Biochemist: The target is subtilisin-chymotrypsin inhibitor-2A: MSSVEKKPEGVNTGAGDRHNLKTEWPELVGKSVEEAKKVILQDKPEAQIIVLPVGTIVTMEYRIDRVRLFVDKLDNIAQVPRVG

The starting antibody Fv is: VH: EVQLVESGAEVKKPGASVKVSCKASGYTFTKYDIHWVRQAPGQRLEWMGWIDPDTGATKYSQKFQDRVTITRDTSASTAYMELSSLRSEDTAIYYCAREMQRYDDSGRYVYPGGLDYWGQGTLVTVSS VL: QSALTQPASVSGSPGQSITISCTGTSSDIGLNNFVSWFQQHPGKAPKLMLYDVSKRPSGVSSRFSGSKSGNTASLTISGLQAEDEADYYCSSLARSYRWVFGGGTKLTVL

In silico complex, binder last:
Amino acid sequence: MSSVEKKPEGVNTGAGDRHNLKTEWPELVGKSVEEAKKVILQDKPEAQIIVLPVGTIVTMEYRIDRVRLFVDKLDNIAQVPRVG
Amino acid sequence: EVQLVESGAEVKKPGASVKVSCKASGYTFTKYDIHWVRQAPGQRLEWMGWIDPDTGATKYSQKFQDRVTITRDTSASTAYMELSSLRSEDTAIYYCAREMQRYDDSGRYVYPGGLDYWGQGTLVTVSS
Amino acid sequence: QSALTQPASVSGSPGQSITISCTGTSSDIGLNNFVSWFQQHPGKAPKLMLYDVSKRPSGVSSRFSGSKSGNTASLTISGLQAEDEADYYCSSLARSYRWVFGGGTKLTVL
């Protein structure tokens, strides 16, 4: 009986590949943009971070390197940041 | 009932400063942003800036940012707009207005709102 | 900062419908829904008629409706009445949490 499940493909095999799998940062809601950028770049060094007012209408285009930060008027994170 | 009551009309000379007050009543002052909007005689409405009365944070129109200062006194439920280095083209009615409260279920501010209540306007006349 | 473009004047007869346009950029109009409309009678402060493109505050007649297509927002007044004669201004959120108004439209009821 052999039933070995492999991890989903698409990631490097090194121990540090966890940041390549992370696509959401719910812990950043309510944090400053400055703090959020630090955390995201630690987890995803290739991230292209785009800061937008909350409620901005965006396209459905998906970019694996992009993380949009939707912010309030005080530049605090208003929605869970996500890759896309 | 929500009210915004502004200070009385002012006559100023060029180069002076003016400070207009806006006393709020009928709601929790610190929960709603206050905007300042002016209107020169026969002309359009012109946005000058806003203040978050809870934190004191402000944003100014690029046109006015070098001459306008918006402040508040939370204990008096009053916002202030000061415009310095006055010129004759600063002759206008100066309005304060409240931005609607737009909070999510957790009480966090989420979206910009409309300006739902306005002061009566303060005429500032700048003449030599 | 840019201003939103409105026609200088529009007119209509009692009982008819009229539409006032408000055109900006994608960053001012096209990519957000924070458009407001204000009515101003002579000597009076502006009154909020619509917010979020199409929402009416309490006490505003359903004769006032709003829409947006592309970079243009529209205010429509149906069943035109004499008291609708006023100046009308649009506003929207511009870049960096700054606000912008349109140039205003004088509505005449003939």

What does the site look like?

Structural biologist: The structures and outcomes here are model predictions, plausible but unmeasured. Numbering is sequential along each chain, and residues not marked heavy or light are the target's.

Heavy D33 and D52 form salt bridges with the target's loop residue K73, and heavy W50 lies against it. Heavy Y109 meets target D72, while heavy Y111 covers target V54 and G55. Light L31 makes a backbone-to-backbone hydrogen bond with I57, light F34 touches G55, and light L93 touches P53. Light Y97 rests against P53, D72 and K73 and hydrogen-bonds to the V71 backbone.

Biochemist: Call the best design so far the template. Where does heavy P112Y with light Y97D stand relative to it?

Structural biologist: Far behind in predicted binding. Heavy P112 only grazes V54, but light Y97 spans two stretches of the target, which a short, charged aspartate probably cannot do. The variant has no reliable pose, and either swap could be responsible.

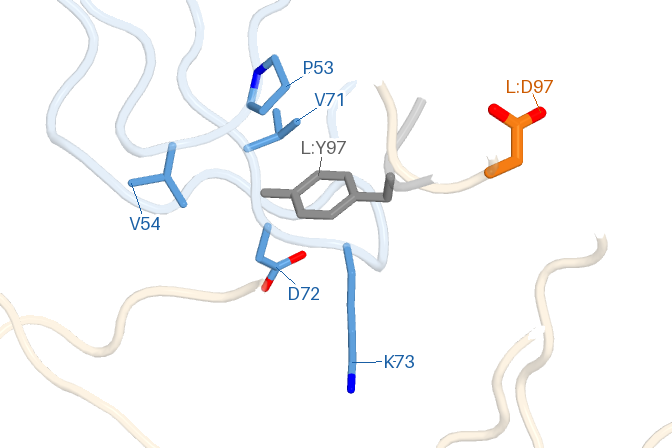
Light Y97D laid onto the template's pose, with the old side chain gray, the new one orange, and target P53, V71, D72 and K73 blue. In every panel, a dashed line is a polar contact in that particular model; the description keeps to bonds found in a majority of the models.

Biochemist: Predict the consequence of heavy Y111W with light Y97W.

Structural biologist: Probably weaker engagement. Both tyrosines lie directly against the target, and tryptophan adds bulk while removing their hydroxyls. That may spoil the fit, though the new contacts are uncertain.

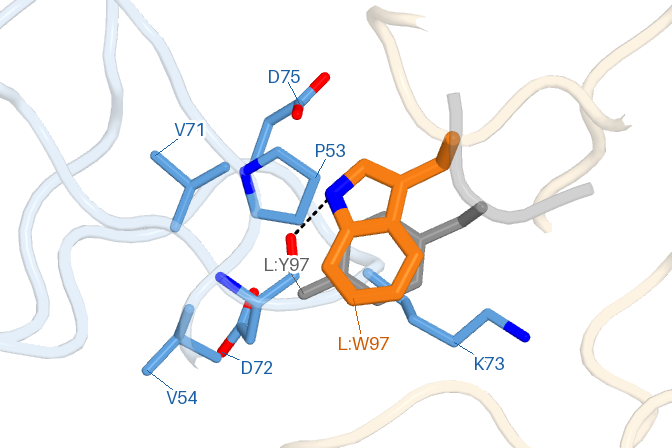
Light Y97W beside target P53, V71, D72 and K73.

Biochemist: Would heavy W50Y with light N33W be expected to bind less well than the template?

Structural biologist: Yes, it is predicted to bind more weakly. The heavy swap shrinks the ring beside K73, and the light swap puts a large ring where asparagine just brushes I57. Without a dependable pose, I cannot separate lost packing from crowding.

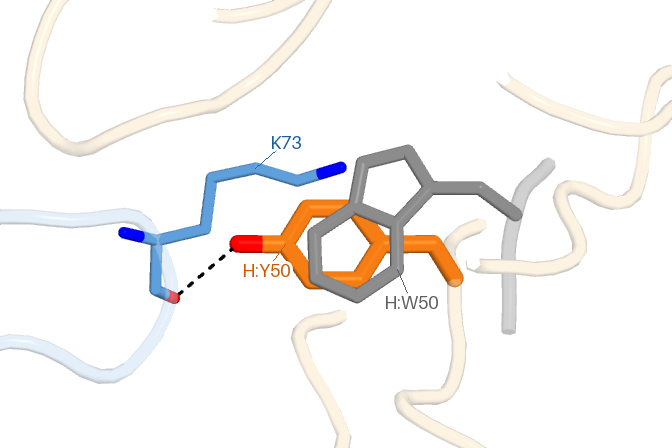
Heavy W50Y beside target K73.

Biochemist: What happens with heavy D33Y and light L31I?

Structural biologist: Binding probably deteriorates sharply, and no clear pose emerges. A bulky ring replaces a small partner of K73 and might crowd the lysine. Isoleucine keeps the backbone groups through which light L31 bonds to I57, but branches closer to them.

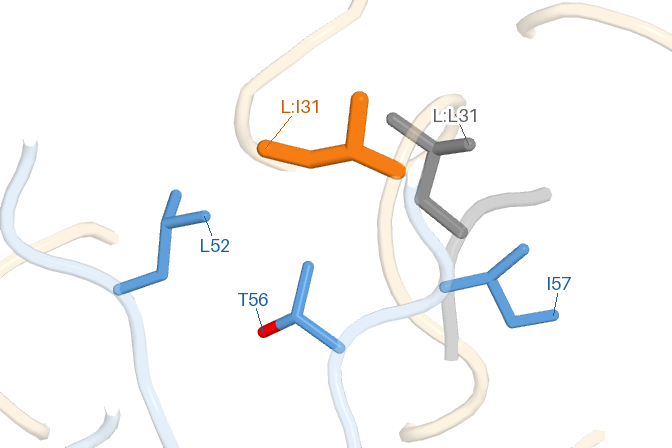
Light L31I beside target L52, T56 and I57.

Biochemist: Would heavy D52E with light Y97I bind any differently?

Structural biologist: Yes, much more weakly, by prediction. Glutamate keeps the charge that pairs with K73 but extends it by a carbon, while isoleucine removes the ring and hydroxyl of light Y97. Reach and shape may both matter, but the variant cannot be placed with confidence.

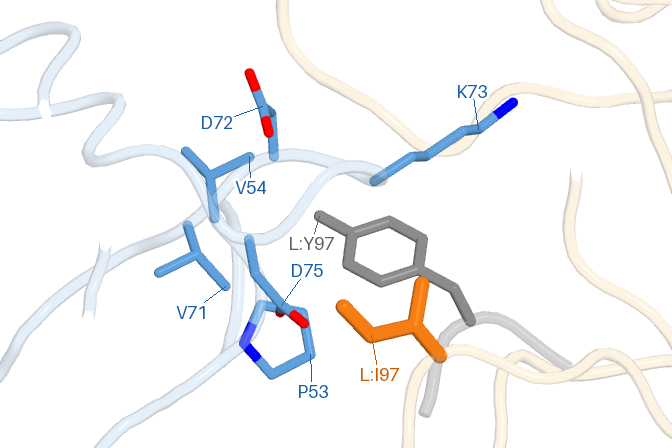
Light Y97I beside target P53, V71, D72 and K73.

Biochemist: Where does light N33Q with light Y97W stand?

Structural biologist: Predicted to be behind the template, with its pose unresolved. Light N33 has only a glancing contact with I57 to lose. Tryptophan at light 97 now loses with different partners, which suggests that aromatic character alone cannot replace the tyrosine.

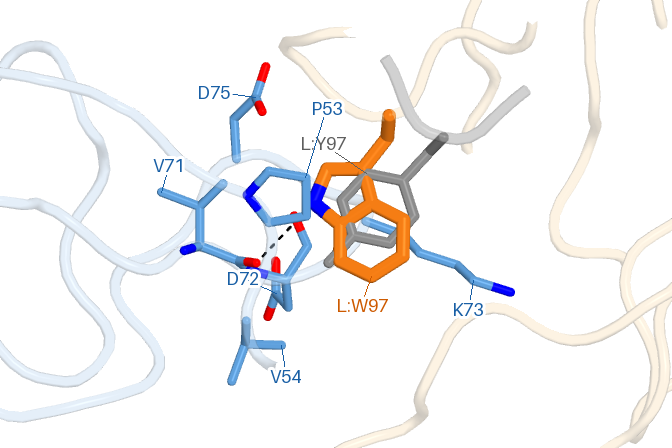
Light Y97W among target P53, V54, V71 and K73.

Biochemist: What do you predict for heavy T55I with light F34Y?

Structural biologist: Probably stronger engagement, so both swaps enter the template. Heavy T55 has no lasting contact, whereas isoleucine lays a nonpolar side chain against L74. Light Y34 keeps the G55 contact, adds one with V54 and hydrogen-bonds to that residue's backbone, plausibly through its new hydroxyl. Light Y97 also gains a bond to the V54 backbone. Either swap, or both, could account for the gain.

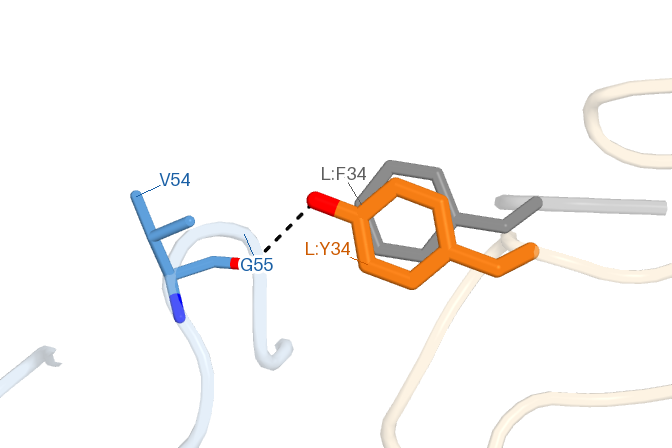
Light F34Y beside target V54 and G55.

Biochemist: Would you expect light N32F with light W99Q to bind less well than this template?

Structural biologist: Yes, its predicted binding is weaker. Light N32 hardly reaches I57, while phenylalanine settles against P53 and T56, but light Y34 loses its packing with V54. Neither residue at light 99 holds a target contact, so any effect there is presumably indirect.

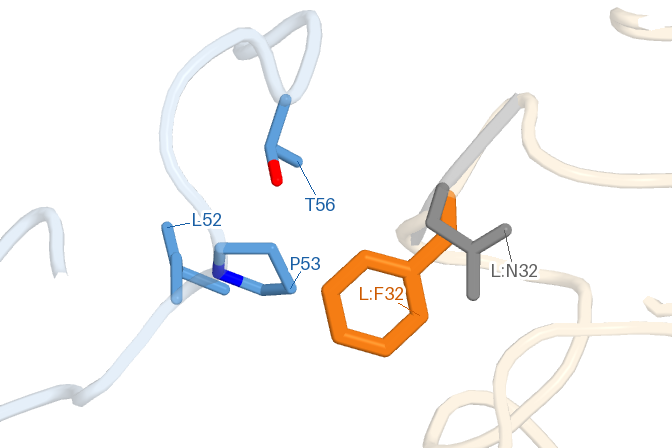
Light N32F near target L52, P53 and T56, with the old binder laid onto the new pose.

Biochemist: What happens when the binder carries heavy A57V and light N32F?

Structural biologist: Binding probably falls a long way. Heavy A57 skims L74, and light N32 skims I57. With no trustworthy pose for the variant, those marginal contacts do not explain the drop.

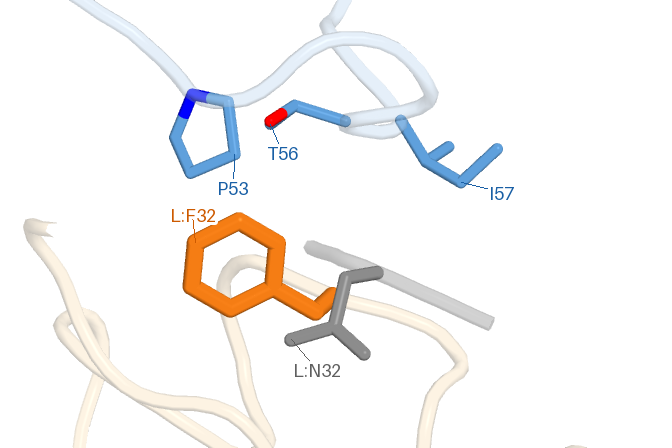
Light N32F beside target P53, T56 and I57.

Biochemist: Would light Y34W with light Y97W change binding?

Structural biologist: Yes, it is predicted to weaken, and the pose shifts. Light W34 touches P53 and G55, and light W97 bonds to the V71 and D72 backbones, but neither keeps its bond to V54. Heavy D52 leaves K73, and heavy Y111 trades V54 for K73. New salt bridges, from heavy K59 to target D75 and heavy E99 to target K73, apparently do not compensate.

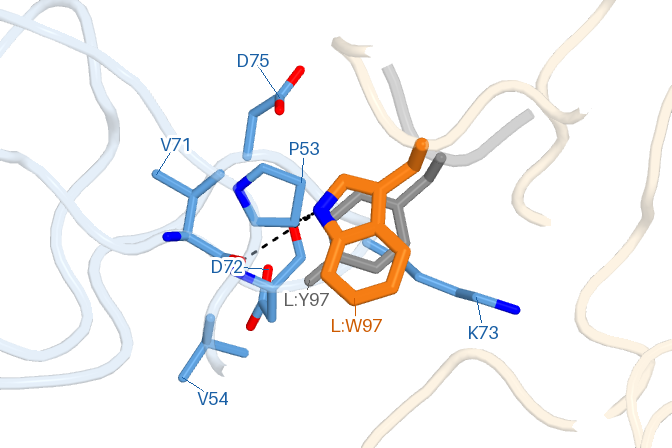
Light Y97W among target P53, V54, V71, D72 and K73.

Biochemist: Where does light N32F with light S96F stand?

Structural biologist: Behind the template, as modelled. Light F32 lies across P53, G55 and T56, while light F96, like the serine, finds no stable contact. Light Y34 and Y97 both lose their hydrogen bonds to the V54 backbone, and light Y34 its packing there, which may outweigh the added surface.

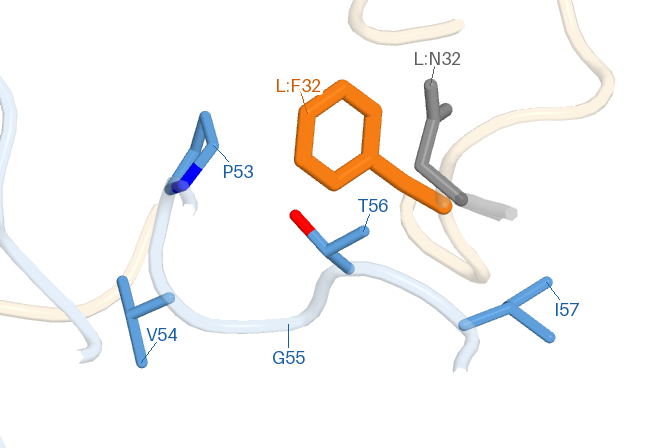
Light N32F beside target P53, V54, G55 and T56.

Biochemist: Predict the consequence of heavy D52S with light N32Y.

Structural biologist: Probably much weaker engagement, with no settled pose. Serine cannot make the salt bridge from heavy D52 to K73, while tyrosine replaces a residue at the fringe of I57. Since the glutamate variant also fares badly, aspartate may suit heavy 52 in both length and charge, though neither swap comes alone.

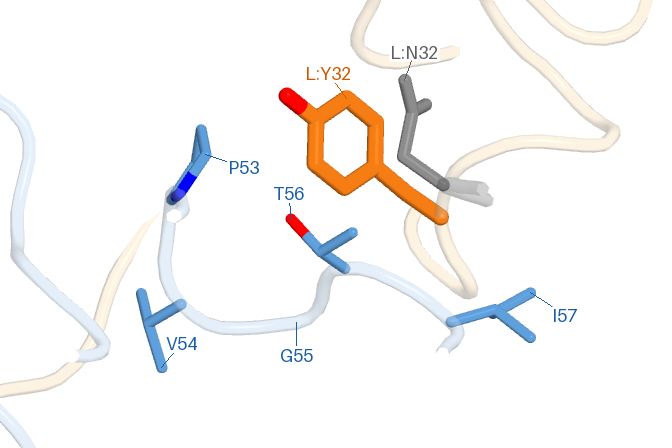
Light N32Y beside target P53, G55, T56 and I57.

Biochemist: Would heavy V110S with light L31V be expected to bind less well?

Structural biologist: Yes, that is the prediction. Heavy V110 faintly contacts V54 and D72, and serine holds no contact. Light V31 keeps the backbone bond to I57 and adds packing with T56. Heavy Y109 gains A78, but light Y34 no longer nestles against V54. These mixed changes give no clear explanation.

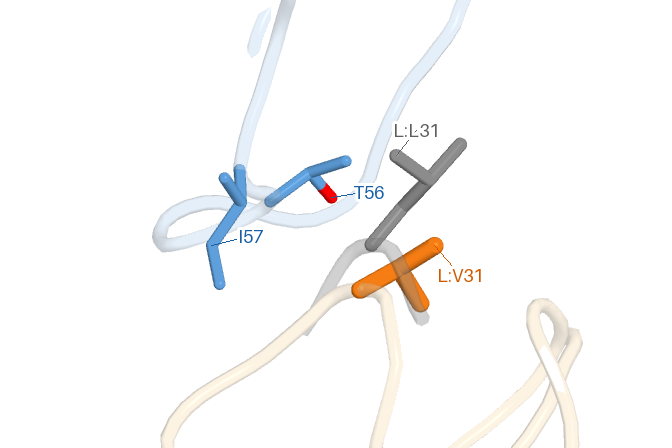
Light L31V beside target T56 and I57.

Biochemist: What happens with light R95G and light S96F?

Structural biologist: Binding probably improves, and both swaps join the template. Neither original residue holds the target, nor does the glycine, but light F96 now covers V51, L52, P53 and V71, a nonpolar patch well suited to a phenyl ring. It misses that patch in the variant retaining light R95, so glycine may let the loop present it, although that variant also differs at light 32. Light Y34 loses its V54 packing here too, so that contact seems dispensable.

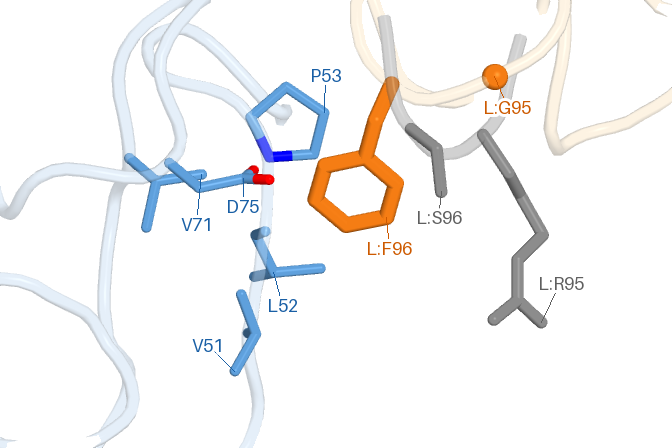
Light S96F and light R95G near target V51, L52, P53 and V71.

Biochemist: Would heavy D33T with light N32F bind any differently?

Structural biologist: Yes, more strongly, by prediction, and both are kept. Heavy T33 hydrogen-bonds to K73 in place of the aspartate's salt bridge. Heavy D52 moves its contact from K73 to L74, while the lysine gains a salt bridge from heavy E99 and a hydrogen bond from heavy Y109, so its charge still has partners. Light F32 replaces faint contacts at G55 and I57 with packing against P53 and T56. That swap also appears in losing variants, so the gain may depend on heavy T33 or on the altered light CDR3.

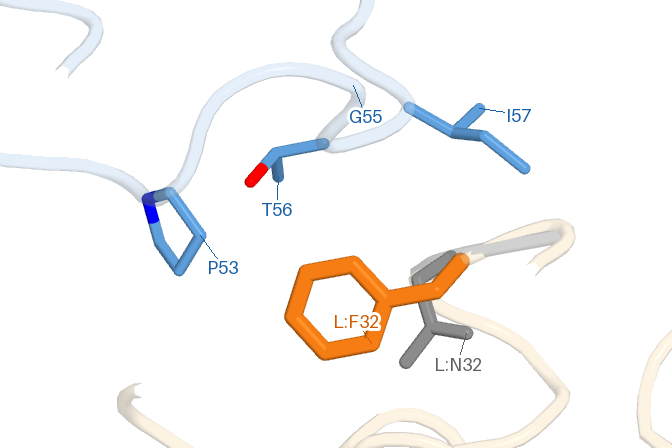
Light N32F among target P53, G55, T56 and I57.

Biochemist: Which design comes out best overall?

Structural biologist: The one carrying heavy D33T and T55I with light N32F, F34Y, R95G and S96F. It is predicted to bind far better than the start, with moderate confidence in its interface. Its sequence is: VH: EVQLVESGAEVKKPGASVKVSCKASGYTFTKYTIHWVRQAPGQRLEWMGWIDPDIGATKYSQKFQDRVTITRDTSASTAYMELSSLRSEDTAIYYCAREMQRYDDSGRYVYPGGLDYWGQGTLVTVSS VL: QSALTQPASVSGSPGQSITISCTGTSSDIGLFNYVSWFQQHPGKAPKLMLYDVSKRPSGVSSRFSGSKSGNTASLTISGLQAEDEADYYCSSLAGFYRWVFGGGTKLTVL

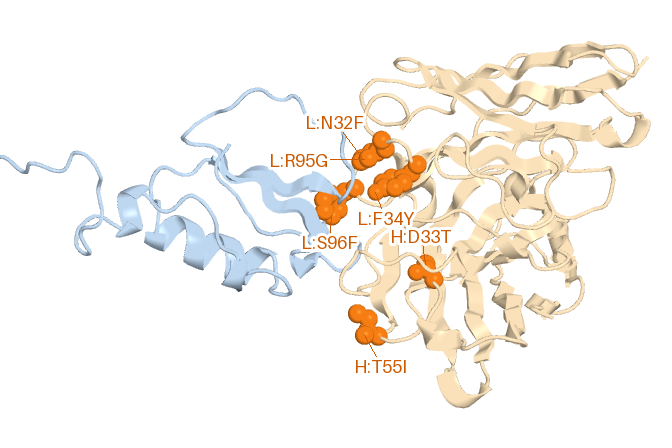
The final complex, with the target pale blue, the binder pale orange, and side chains that differ from the start as orange spheres.

Biochemist: So what does this target want from a binder?

Structural biologist: The predictions favor surrounding target K73 with an acid, hydrogen-bond acceptors and aromatic walls, here heavy E99, T33, Y109 and W50. They favor nonpolar cover from light F96 over V51, L52, P53 and V71, light F32 over P53 and T56, and heavy I55 on L74. The phenylalanines seem to depend on context, appearing in improved designs only alongside light G95. Exposed target backbone is best met by tyrosines at light 34 and 97 and by the main chain of light L31.

They disfavor replacing light Y97 or heavy D52, enlarging the interface tyrosines to tryptophan, putting a bulky ring at heavy 33, and adding contacts at the cost of the hydrogen bonds to V54. Because every swap comes paired, each preference for a single position remains an inference.